Mutating an antibody Fv against a bacterial DUF4160 domain-containing protein

Target sequence: MFSSFDGVRIYIYPRDHNPAHFHAYYAEYEALINSRTLEIMVGELPGKQLKRVLKWAGLVQNELLDEFIRLQQL

Starting Fv sequence: VH: EVQLVESGGGLVQPGGSLRLSCAASGFTFSKRAMHWVRQATGKGLEWVSGISFSGRASYPDSVKGRFTISRENAKNSLYLQMNSLRAGDTAVYYCARVWIGSSDSYSTFDVWGQGTTVTVSS VL: DIQMTQSPSTLSASVGDRVTITCRASQSIDDFLAWYQQKPGKAPKLLIYKASTLHSGVPSRFSGSGSGTEFTLTISSLQPDDFATYYCKQYYDSYTFGQGTKVEIK

Backbone model:
């Protein structure tokens, strides 16, 4: 688990597909979000949680990218 | 052309069961969250169930425990198993897909099927 | 649950009229609001999302505004094709539709 806040869980997995992305989970919702564009690639989140996730991701975008790259090298 | 086609509606007695299907075509079904929305005759729209691209289901309290949403991505198909049916479940049932777009426009239902009618009557 | 209340429930108007429909949320939903058009016997059709953004292919006579708890859908000059029922939907926390506003010919 990369981060957790407000019932949202953020994961970045080793040996995952490109482009660089993270997984966001909230209750039964899930989304894959592009770490460079911050657009949803797959799935959905409720508007409240999505707004929170995108604000957070904008603040730590370089860390998200670095962790994705690091994990593909394992 | 994007298309959603519902089937499996019919007449059923209270307490009975029915399984609805939604056949999807013209898009990558396995990447889309999907939903069921119903509408009683002369009434408004009511969200009934949602399922994530990987099968995580959600329900409002009105149907939780009685309805089960599921999907078969290999068959481009969405399902709604309805048990313990009540007169209040009588409605047209629509399947709808979630739009994938820019970060400020997803979660909106952009394509709906034409609906299948469920009538719960003694 | 977030409740969505539309007004009016029914509206009579003539071709060319400016029509305004309102939608009120029981708590703030920021701008996570969509508008749908539904004609009898047909599935709903997306008009506006994010309170004010027109969906592709929707005529420019449709516009939406608002944020927080109060929202409006405006048709600047009503056309024959616009006689329908209109629903708002919040997607801030789960999904809730308003009860609908029927726009009828006067």
């Amino acid at each position: 688990m990369f981060s957790s806040f407000d019932g949202v869980r953020i994961y970045i997995y080793p040996r995952d597909h490109n482009p660089a992305h993270f997984h966001a989970y909230y209750a039964e919702y899930e989304a894959l979000i592009n770490s460079r564009t911050l657009e949803i690639m797959v799935g959905e989140l409720p508007g409240k949680q999505l707004k929170r996730v995108l604000k957070w991701a904008g603040l730590v975008q370089n860390e998200l990218l670095d962790e994705f790259i690091r994990l593909q090298q394992l | 052309e994007v298309q959603l086609v519902e089937s499996g509606g019919g007449l059923v007695q209270p307490g009975g069961s029915l399984r609805l299907s939604c056949a999807a075509s013209g898009f990558t079904f396995s990447k889309r969250a999907m939903h069921w929305v119903r509408q009683a005759t002369g009434k408004g729209l009511e969200w009934v169930s949602g399922i994530s691209f990987s099968g995580r289901a959600s329900y409002p309290d009105s149907v939780k425990g009685r309805f089960t949403i599921s999907r078969e991505n290999a068959k481009n198909s969405l399902y709604l198993q309805m048990n313990s049916l009540r007169a209040g479940d009588t409605a047209v049932y629509y399947c709808a897909r979630v739009w994938i777009g820019s970060s400020d426009s997803y979660s909106t239902f952009d394509v709906w099927g034409q609906g299948t009618t469920v009538t719960v009557s003694s | 649950d977030i409740q969505m209340t539309q007004s009016p429930s029914t509206l009579s108007a003539s071709v060319g009229d400016r029509v305004t429909i309102t939608c009120r949320a029981s708590q703030s939903i920021d701008d996570f609001l969509a508008w749908y058009q539904q004609k009898p016997g047909k599935a709903p059709k997306l008009l506006i999302y994010k309170a004010s953004t027109l969906h592709s292919g929707v005529p420019s006579r449709f516009s939406g505004s608002g944020s927080g708890t109060e929202f409006t859908l405006t048709i600047s000059s009503l056309q024959p094709d616009d006689f329908a029922t209109y629903y708002c939907k919040q997607y801030y926390d789960s999904y809730t539709f308003g009860q609908g506003t029927k726009v009828e010919i006067k």

The site spans the target's strand residues Tyr29 to Leu32, a loop from Leu38 to Pro46, and a helix beginning at Gly47. Initially, CDR-H2 lies against Glu30, CDR-H3 follows the loop, the light chain meets the helix, and both chains reach Glu44. Antibody residues carry the prefix H: or L: and are numbered sequentially along each chain, while target residues have no prefix. All structures and binding changes here are computed predictions, not experimental observations.

With H:Phe53Tyr in CDR-H2, predicted affinity stays about level with the starting design. The ring still covers Glu30, Leu32, Val42 and Gly43, and a new hydrogen bond to Glu30 brings no evident benefit, perhaps because water serves that carboxylate equally well. Phenylalanine stays.

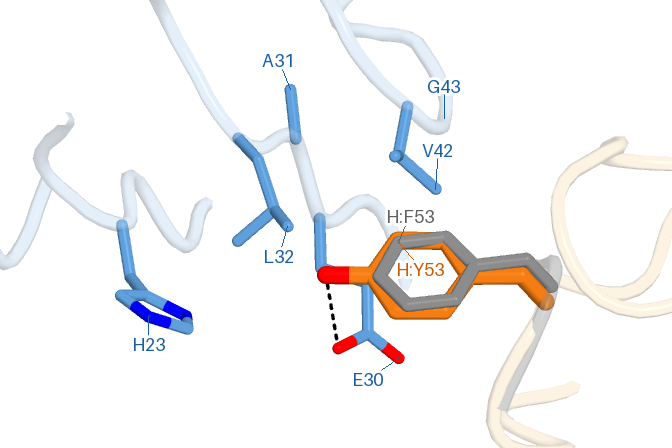
H:Phe53Tyr beside Glu30, Leu32, Val42 and Gly43, with the old side chain gray, the new one orange and target residues blue. Each close-up shows one of several predicted models, with close polar atoms joined by dashes; the description keeps to bonds found in a majority of the models.

Once H:Ile100Thr/H:Tyr106Asn is made in CDR-H3, the modelled interaction strengthens. H:Thr100 touches Val42 instead of Met41. H:Asn106 keeps the tyrosine's contacts with Ile40 and Leu50, reaches Glu44, and hydrogen-bonds to the backbone of Gly43 and Leu45. A short amide plausibly suits this exposed backbone, though the two mutations are not separated. This becomes the running best.

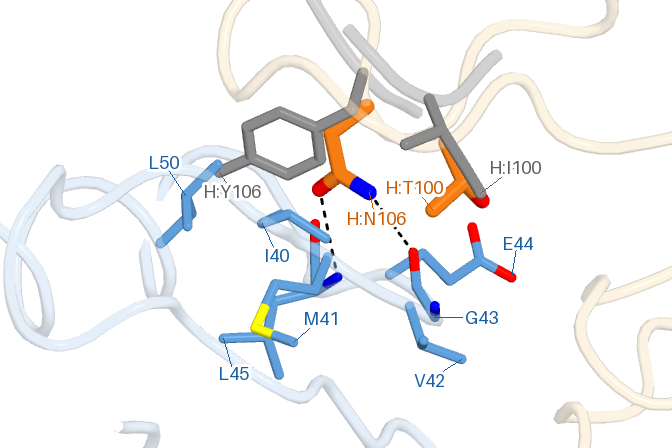
H:Ile100Thr/H:Tyr106Asn along target residues Ile40 to Leu45 and Leu50.

Against the running best, H:Ser52Leu/H:Phe53His/L:Phe32Asn is predicted to make a much poorer binder. Leucine adds packing but cannot keep the hydrogen bond H:Ser52 makes to Glu30, and histidine retains only Val42 from the phenylalanine's patch. L:Asn32 still touches Gly47. The CDR-H2 losses are a likely cause, and the variant is dropped.

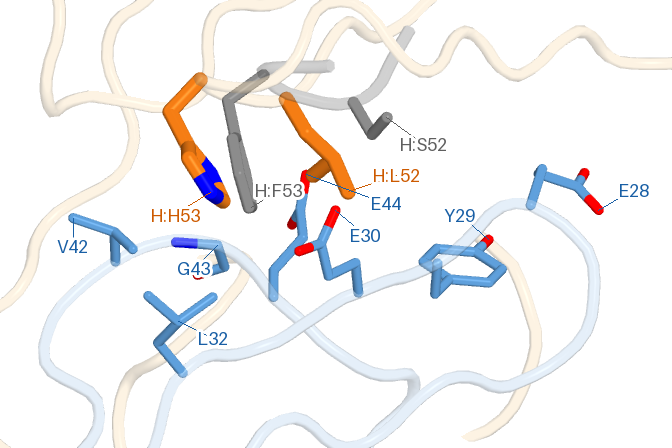
H:Ser52Leu/H:Phe53His near Glu30, Leu32 and Val42.

Swapping in H:Ser58Pro/H:Asn106Arg is expected to weaken binding. Proline adds CDR-H2 contact with Ala27 and Glu28. Arginine bonds to the backbone of Ile40 and Gly43 but gives up Glu44, Leu45 and Leu50, suggesting that it is too long to sit as asparagine does. Neither is kept.

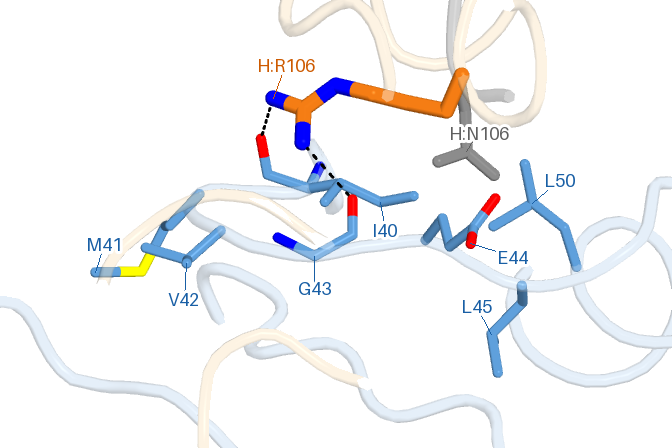
H:Asn106Arg beside Ile40, Gly43 and Leu45.

The H:Val98Gln/H:Gly101Tyr/L:Asp30Thr variant's computed affinity falls sharply. The model cannot place this antibody reliably, so its contacts are unknown. Threonine cannot preserve the salt bridge from L:Asp30 to Lys51, and the larger CDR-H3 side chains might crowd the target loop, but both explanations are conjecture. The variant is discarded.

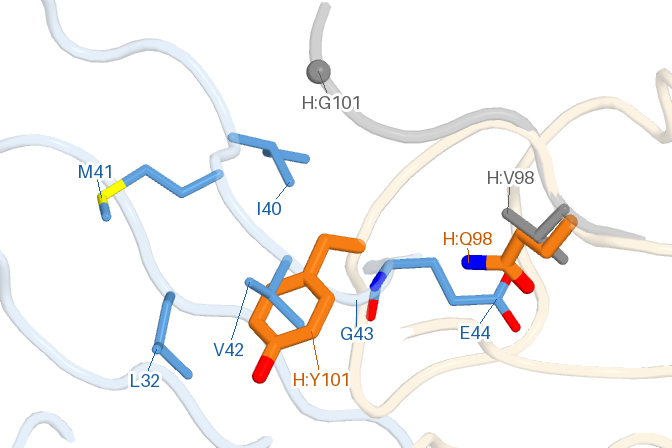
H:Val98Gln/H:Gly101Tyr laid onto the running best's pose, near Ile40 to Glu44.

Predicted affinity decreases with H:Asn106Tyr/L:Phe32Tyr. L:Tyr32 adds contact with Lys51, while H:Tyr106 packs against Ile40, Gly47 and Leu50 without the asparagine's backbone hydrogen bonds. H:Ser103 also lets go of Glu39. Extra ring contact apparently fails to replace these polar links, and the running best stands.

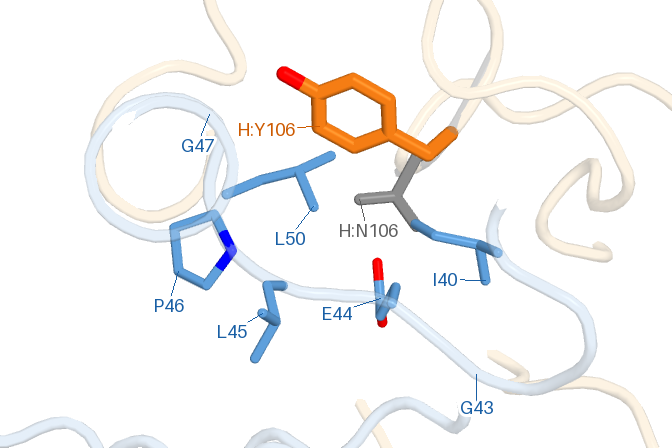
H:Asn106Tyr among Ile40, Gly43, Leu45, Gly47 and Leu50.

Once H:Ser102Thr/L:Ser94Ala is made, the modelled interaction is essentially preserved. Both positions only graze the target before and after, near Ile40 and Tyr29 respectively. H:Ser103 loses its bonds to Glu39 and H:Lys31 gains contact with Val42, to no net effect. Neither mutation is adopted.

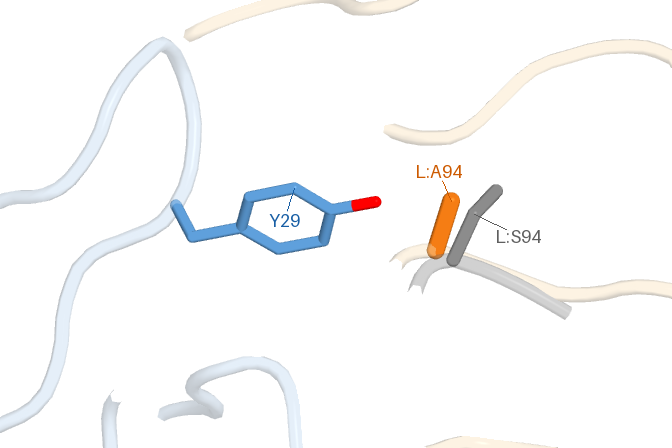
L:Ser94Ala beside Tyr29.

H:Ser58Arg/H:Thr100Val/H:Asn106Gly is predicted to bind about as well as the running best. Arginine packs against Glu28 and Tyr29 and forms a salt bridge with Glu44. Valine gives up Val42, and glycine loses the asparagine's packing and hydrogen bonds. A gain in CDR-H2 may be cancelling a loss in CDR-H3. The running best is unchanged.

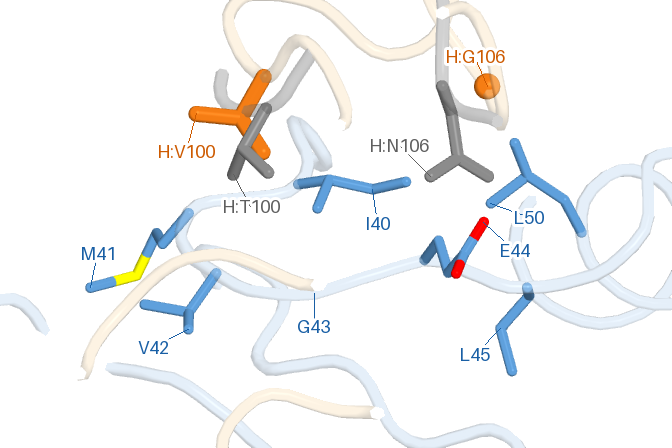
H:Thr100Val/H:Asn106Gly along Ile40 to Leu45 and Leu50.

Swapping in H:Phe53Leu/H:Gly101Leu/H:Ser107Asn should, by the model, give a far weaker binder. H:Leu53 no longer reaches Leu32, and H:Leu101 finds little to touch. H:Asn107 keeps the serine's bond to Glu44 but loses the one to the Leu45 backbone. The missing ring or added bulk in CDR-H3 could be responsible, and all are rejected.

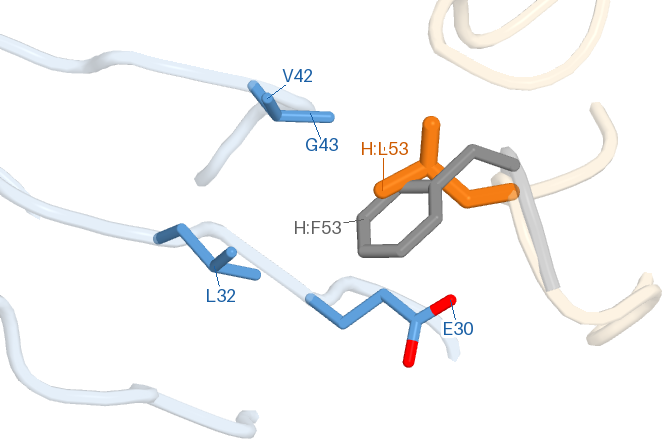
H:Phe53Leu against Glu30, Leu32, Val42 and Gly43.

The H:Ser58Phe/L:Tyr95Arg variant's predicted affinity is maintained. Phenylalanine packs against Glu28 and Tyr29, which serine only brushed. In CDR-L3, arginine turns a hydrogen bond with Glu44 into a salt bridge but gives up the tyrosine's contact with Tyr29. The exchange appears even and is not kept.

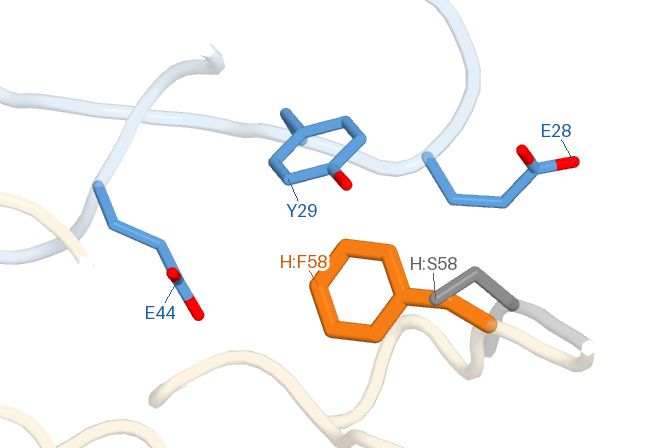
H:Ser58Phe near Glu28, Tyr29 and Glu44.

Computed affinity drops following H:Ala57Ile/L:Tyr92Thr. H:Ile57 stays as marginal to Glu28 as alanine was. L:Thr92 preserves the main-chain hydrogen bonds to Gly47 and Lys48 but loses the ring's packing against Lys48, the likelier cost, since an aromatic face suits lysine's long aliphatic stem. The pair is set aside.

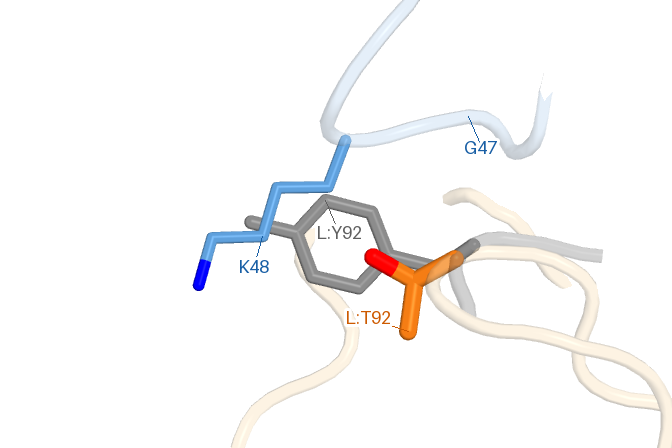
L:Tyr92Thr beside Gly47 and Lys48.

Once H:Ser58Arg is made alone, the predicted interaction strengthens. Where serine hardly reached the target, arginine lies against Glu28 and Tyr29 and pairs with Glu44. Its length and positive charge seem to suit this acidic surface, even though H:Asn106 loses its Gly43 bond. The gain implies that the accompanying H:Thr100Val/H:Asn106Gly was a liability earlier. This is the new running best.

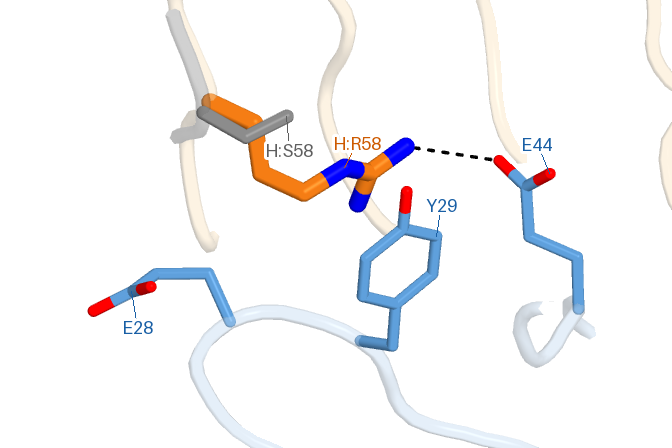
H:Ser58Arg with Glu28, Tyr29 and Glu44.

Against the running best, H:Val98Tyr/H:Thr100Val is predicted to bind far more poorly. Tyrosine extends the valine's Glu44 contact to Gly43, and position 100 shifts from Val42 to Ile40. H:Asn106 loses its packing on Ile40 and Glu44, which suggests that the large ring displaces its neighbours in CDR-H3. Neither is retained.

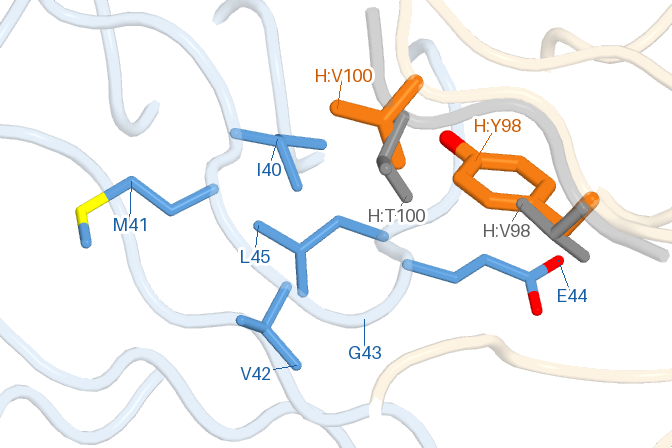
H:Val98Tyr/H:Thr100Val along Ile40 to Leu45.

Swapping in H:Ser103Thr/H:Ser105Gly is expected to give a stronger binder. H:Ser103 bonded to the Leu38 backbone, whereas threonine bonds to Glu39 and the Ile40 backbone and packs against Glu39, Ile40 and Leu50. A hydroxyl paired with a methyl plausibly fits this mixed surface. Position 105 has no stable target contact either way, though glycine may help the loop settle, and H:Asn106 regains its Gly43 bond. Both are carried forward.

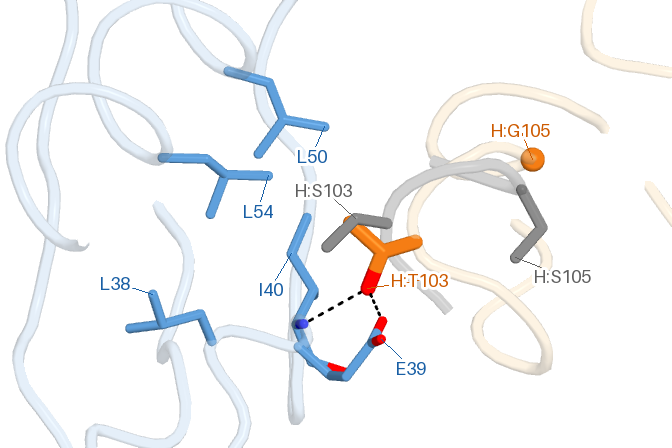
H:Ser103Thr/H:Ser105Gly near Leu38, Glu39, Ile40 and Leu50.

The H:Arg58His/H:Asn106Tyr variant's modelled affinity decreases steeply. Histidine still touches Glu28 and Tyr29 but forms no salt bridge with Glu44. Tyrosine again forfeits the backbone bonds to Gly43 and Leu45, packing only on Leu50, and H:Thr103 loses its Ile40 bond. Both mutations probably contribute, and the running best holds.

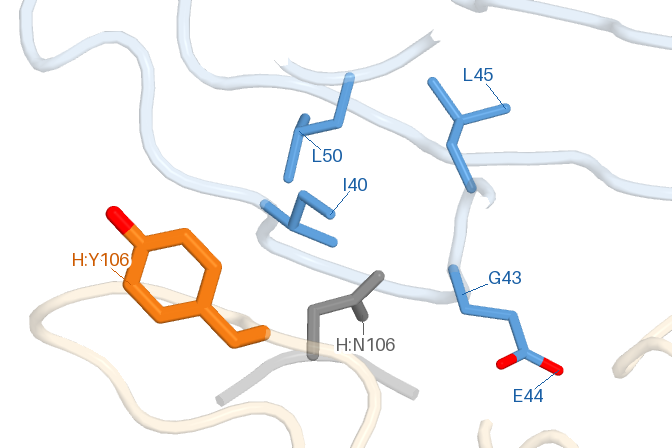
H:Asn106Tyr beside Ile40, Gly43, Leu45 and Leu50.

Predicted affinity increases following H:Arg32Tyr/H:Ser107Gly/L:Tyr95His. H:Tyr32, in CDR-H1, has no lasting target contact, like the arginine before it. Glycine gives up the serine's bonds to Glu44 and Leu45, and histidine keeps the tyrosine's bond to Glu44. These contacts do not explain the gain, although nearby H:Lys31 now packs on Val42 and makes a main-chain bond with Gly43, hinting at an indirect effect. All three join the running best.

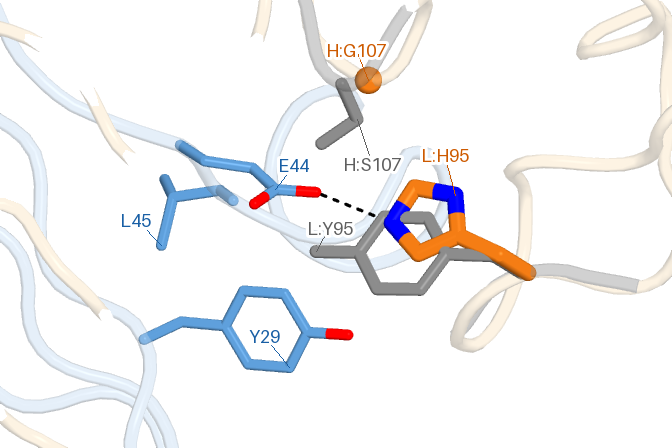
H:Ser107Gly/L:Tyr95His near Tyr29, Glu44 and Leu45.

Once H:Phe53Met/L:Tyr91His/L:Ser94Val is made, the computed interaction weakens. Methionine, like leucine, misses Leu32. L:His91 keeps the main-chain bond to Gly47, and L:Val94 remains peripheral. H:Lys31 and H:Asn106 lose their Gly43 bonds and L:His95 releases Glu44, which new bonds from H:Thr100 and H:Gly101 apparently cannot offset. The variant is dropped.

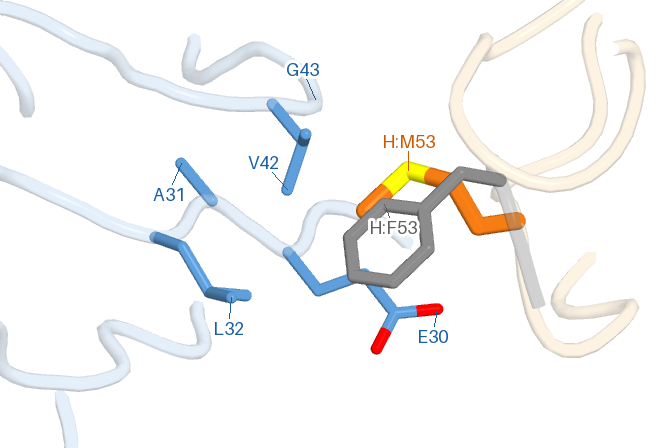
H:Phe53Met against Glu30, Leu32, Val42 and Gly43.

Against the running best, L:Phe32Leu/L:Tyr91Pro/L:Tyr92Ser is predicted to leave a much poorer binder. Leucine keeps Gly47 but loses Lys51, and proline retains the main-chain bond to Gly47. Serine loses both the packing on Lys48 and the main-chain bonds to Gly47 and Lys48. Removing these rings seems to loosen the hold on the helix, so none of the mutations is kept.

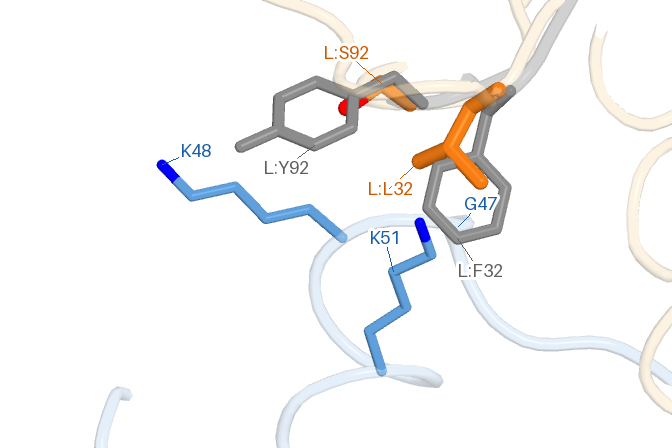
L:Phe32Leu/L:Tyr92Ser beside Gly47, Lys48 and Lys51.

The best design overall carries H:Arg32Tyr/H:Ser58Arg/H:Ile100Thr/H:Ser103Thr/H:Ser105Gly/H:Tyr106Asn/H:Ser107Gly/L:Tyr95His. It has a confidently modelled interface and is predicted to bind far better than the starting design.

Final Fv sequence: VH: EVQLVESGGGLVQPGGSLRLSCAASGFTFSKYAMHWVRQATGKGLEWVSGISFSGRARYPDSVKGRFTISRENAKNSLYLQMNSLRAGDTAVYYCARVWTGSTDGNGTFDVWGQGTTVTVSS VL: DIQMTQSPSTLSASVGDRVTITCRASQSIDDFLAWYQQKPGKAPKLLIYKASTLHSGVPSRFSGSGSGTEFTLTISSLQPDDFATYYCKQYYDSHTFGQGTKVEIK

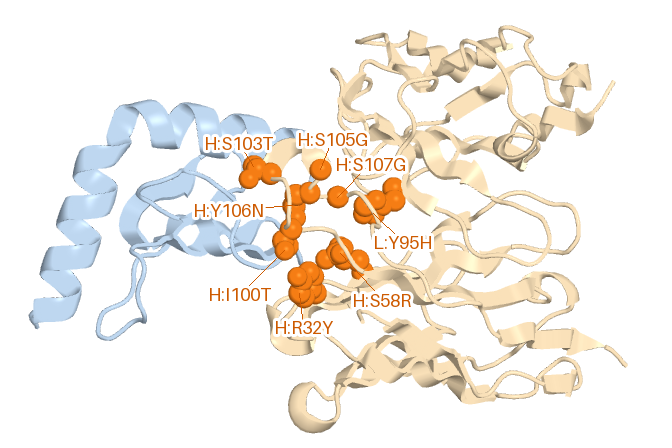
The final complex, with the target pale blue, the antibody pale orange and the side chains that differ from the start as orange spheres.

Along the target's strand, the predictions favor phenylalanine or tyrosine at H:53, reaching Leu32 and Val42, flanked by serines that hydrogen-bond to Glu30. They favor arginine at H:58 against Glu28 and Tyr29, the only gain traced to a single mutation, although its Glu44 salt bridge is absent from the final model.

Along the loop, they favor compact side chains: threonine at H:103 and asparagine at H:106 to engage the exposed backbone, valine at H:98 against Glu44, and hydrogen-bonding partners for Glu44 at H:35 and L:95. At the helix, they favor aromatics at L:32 and L:92 against Lys51 and Lys48, with L:Asp30 opposite Lys51. The changes to avoid are added bulk at H:98, H:101 or H:106 and loss of the six-membered rings at H:53, L:32 or L:92, bearing in mind that each was tested only alongside other mutations.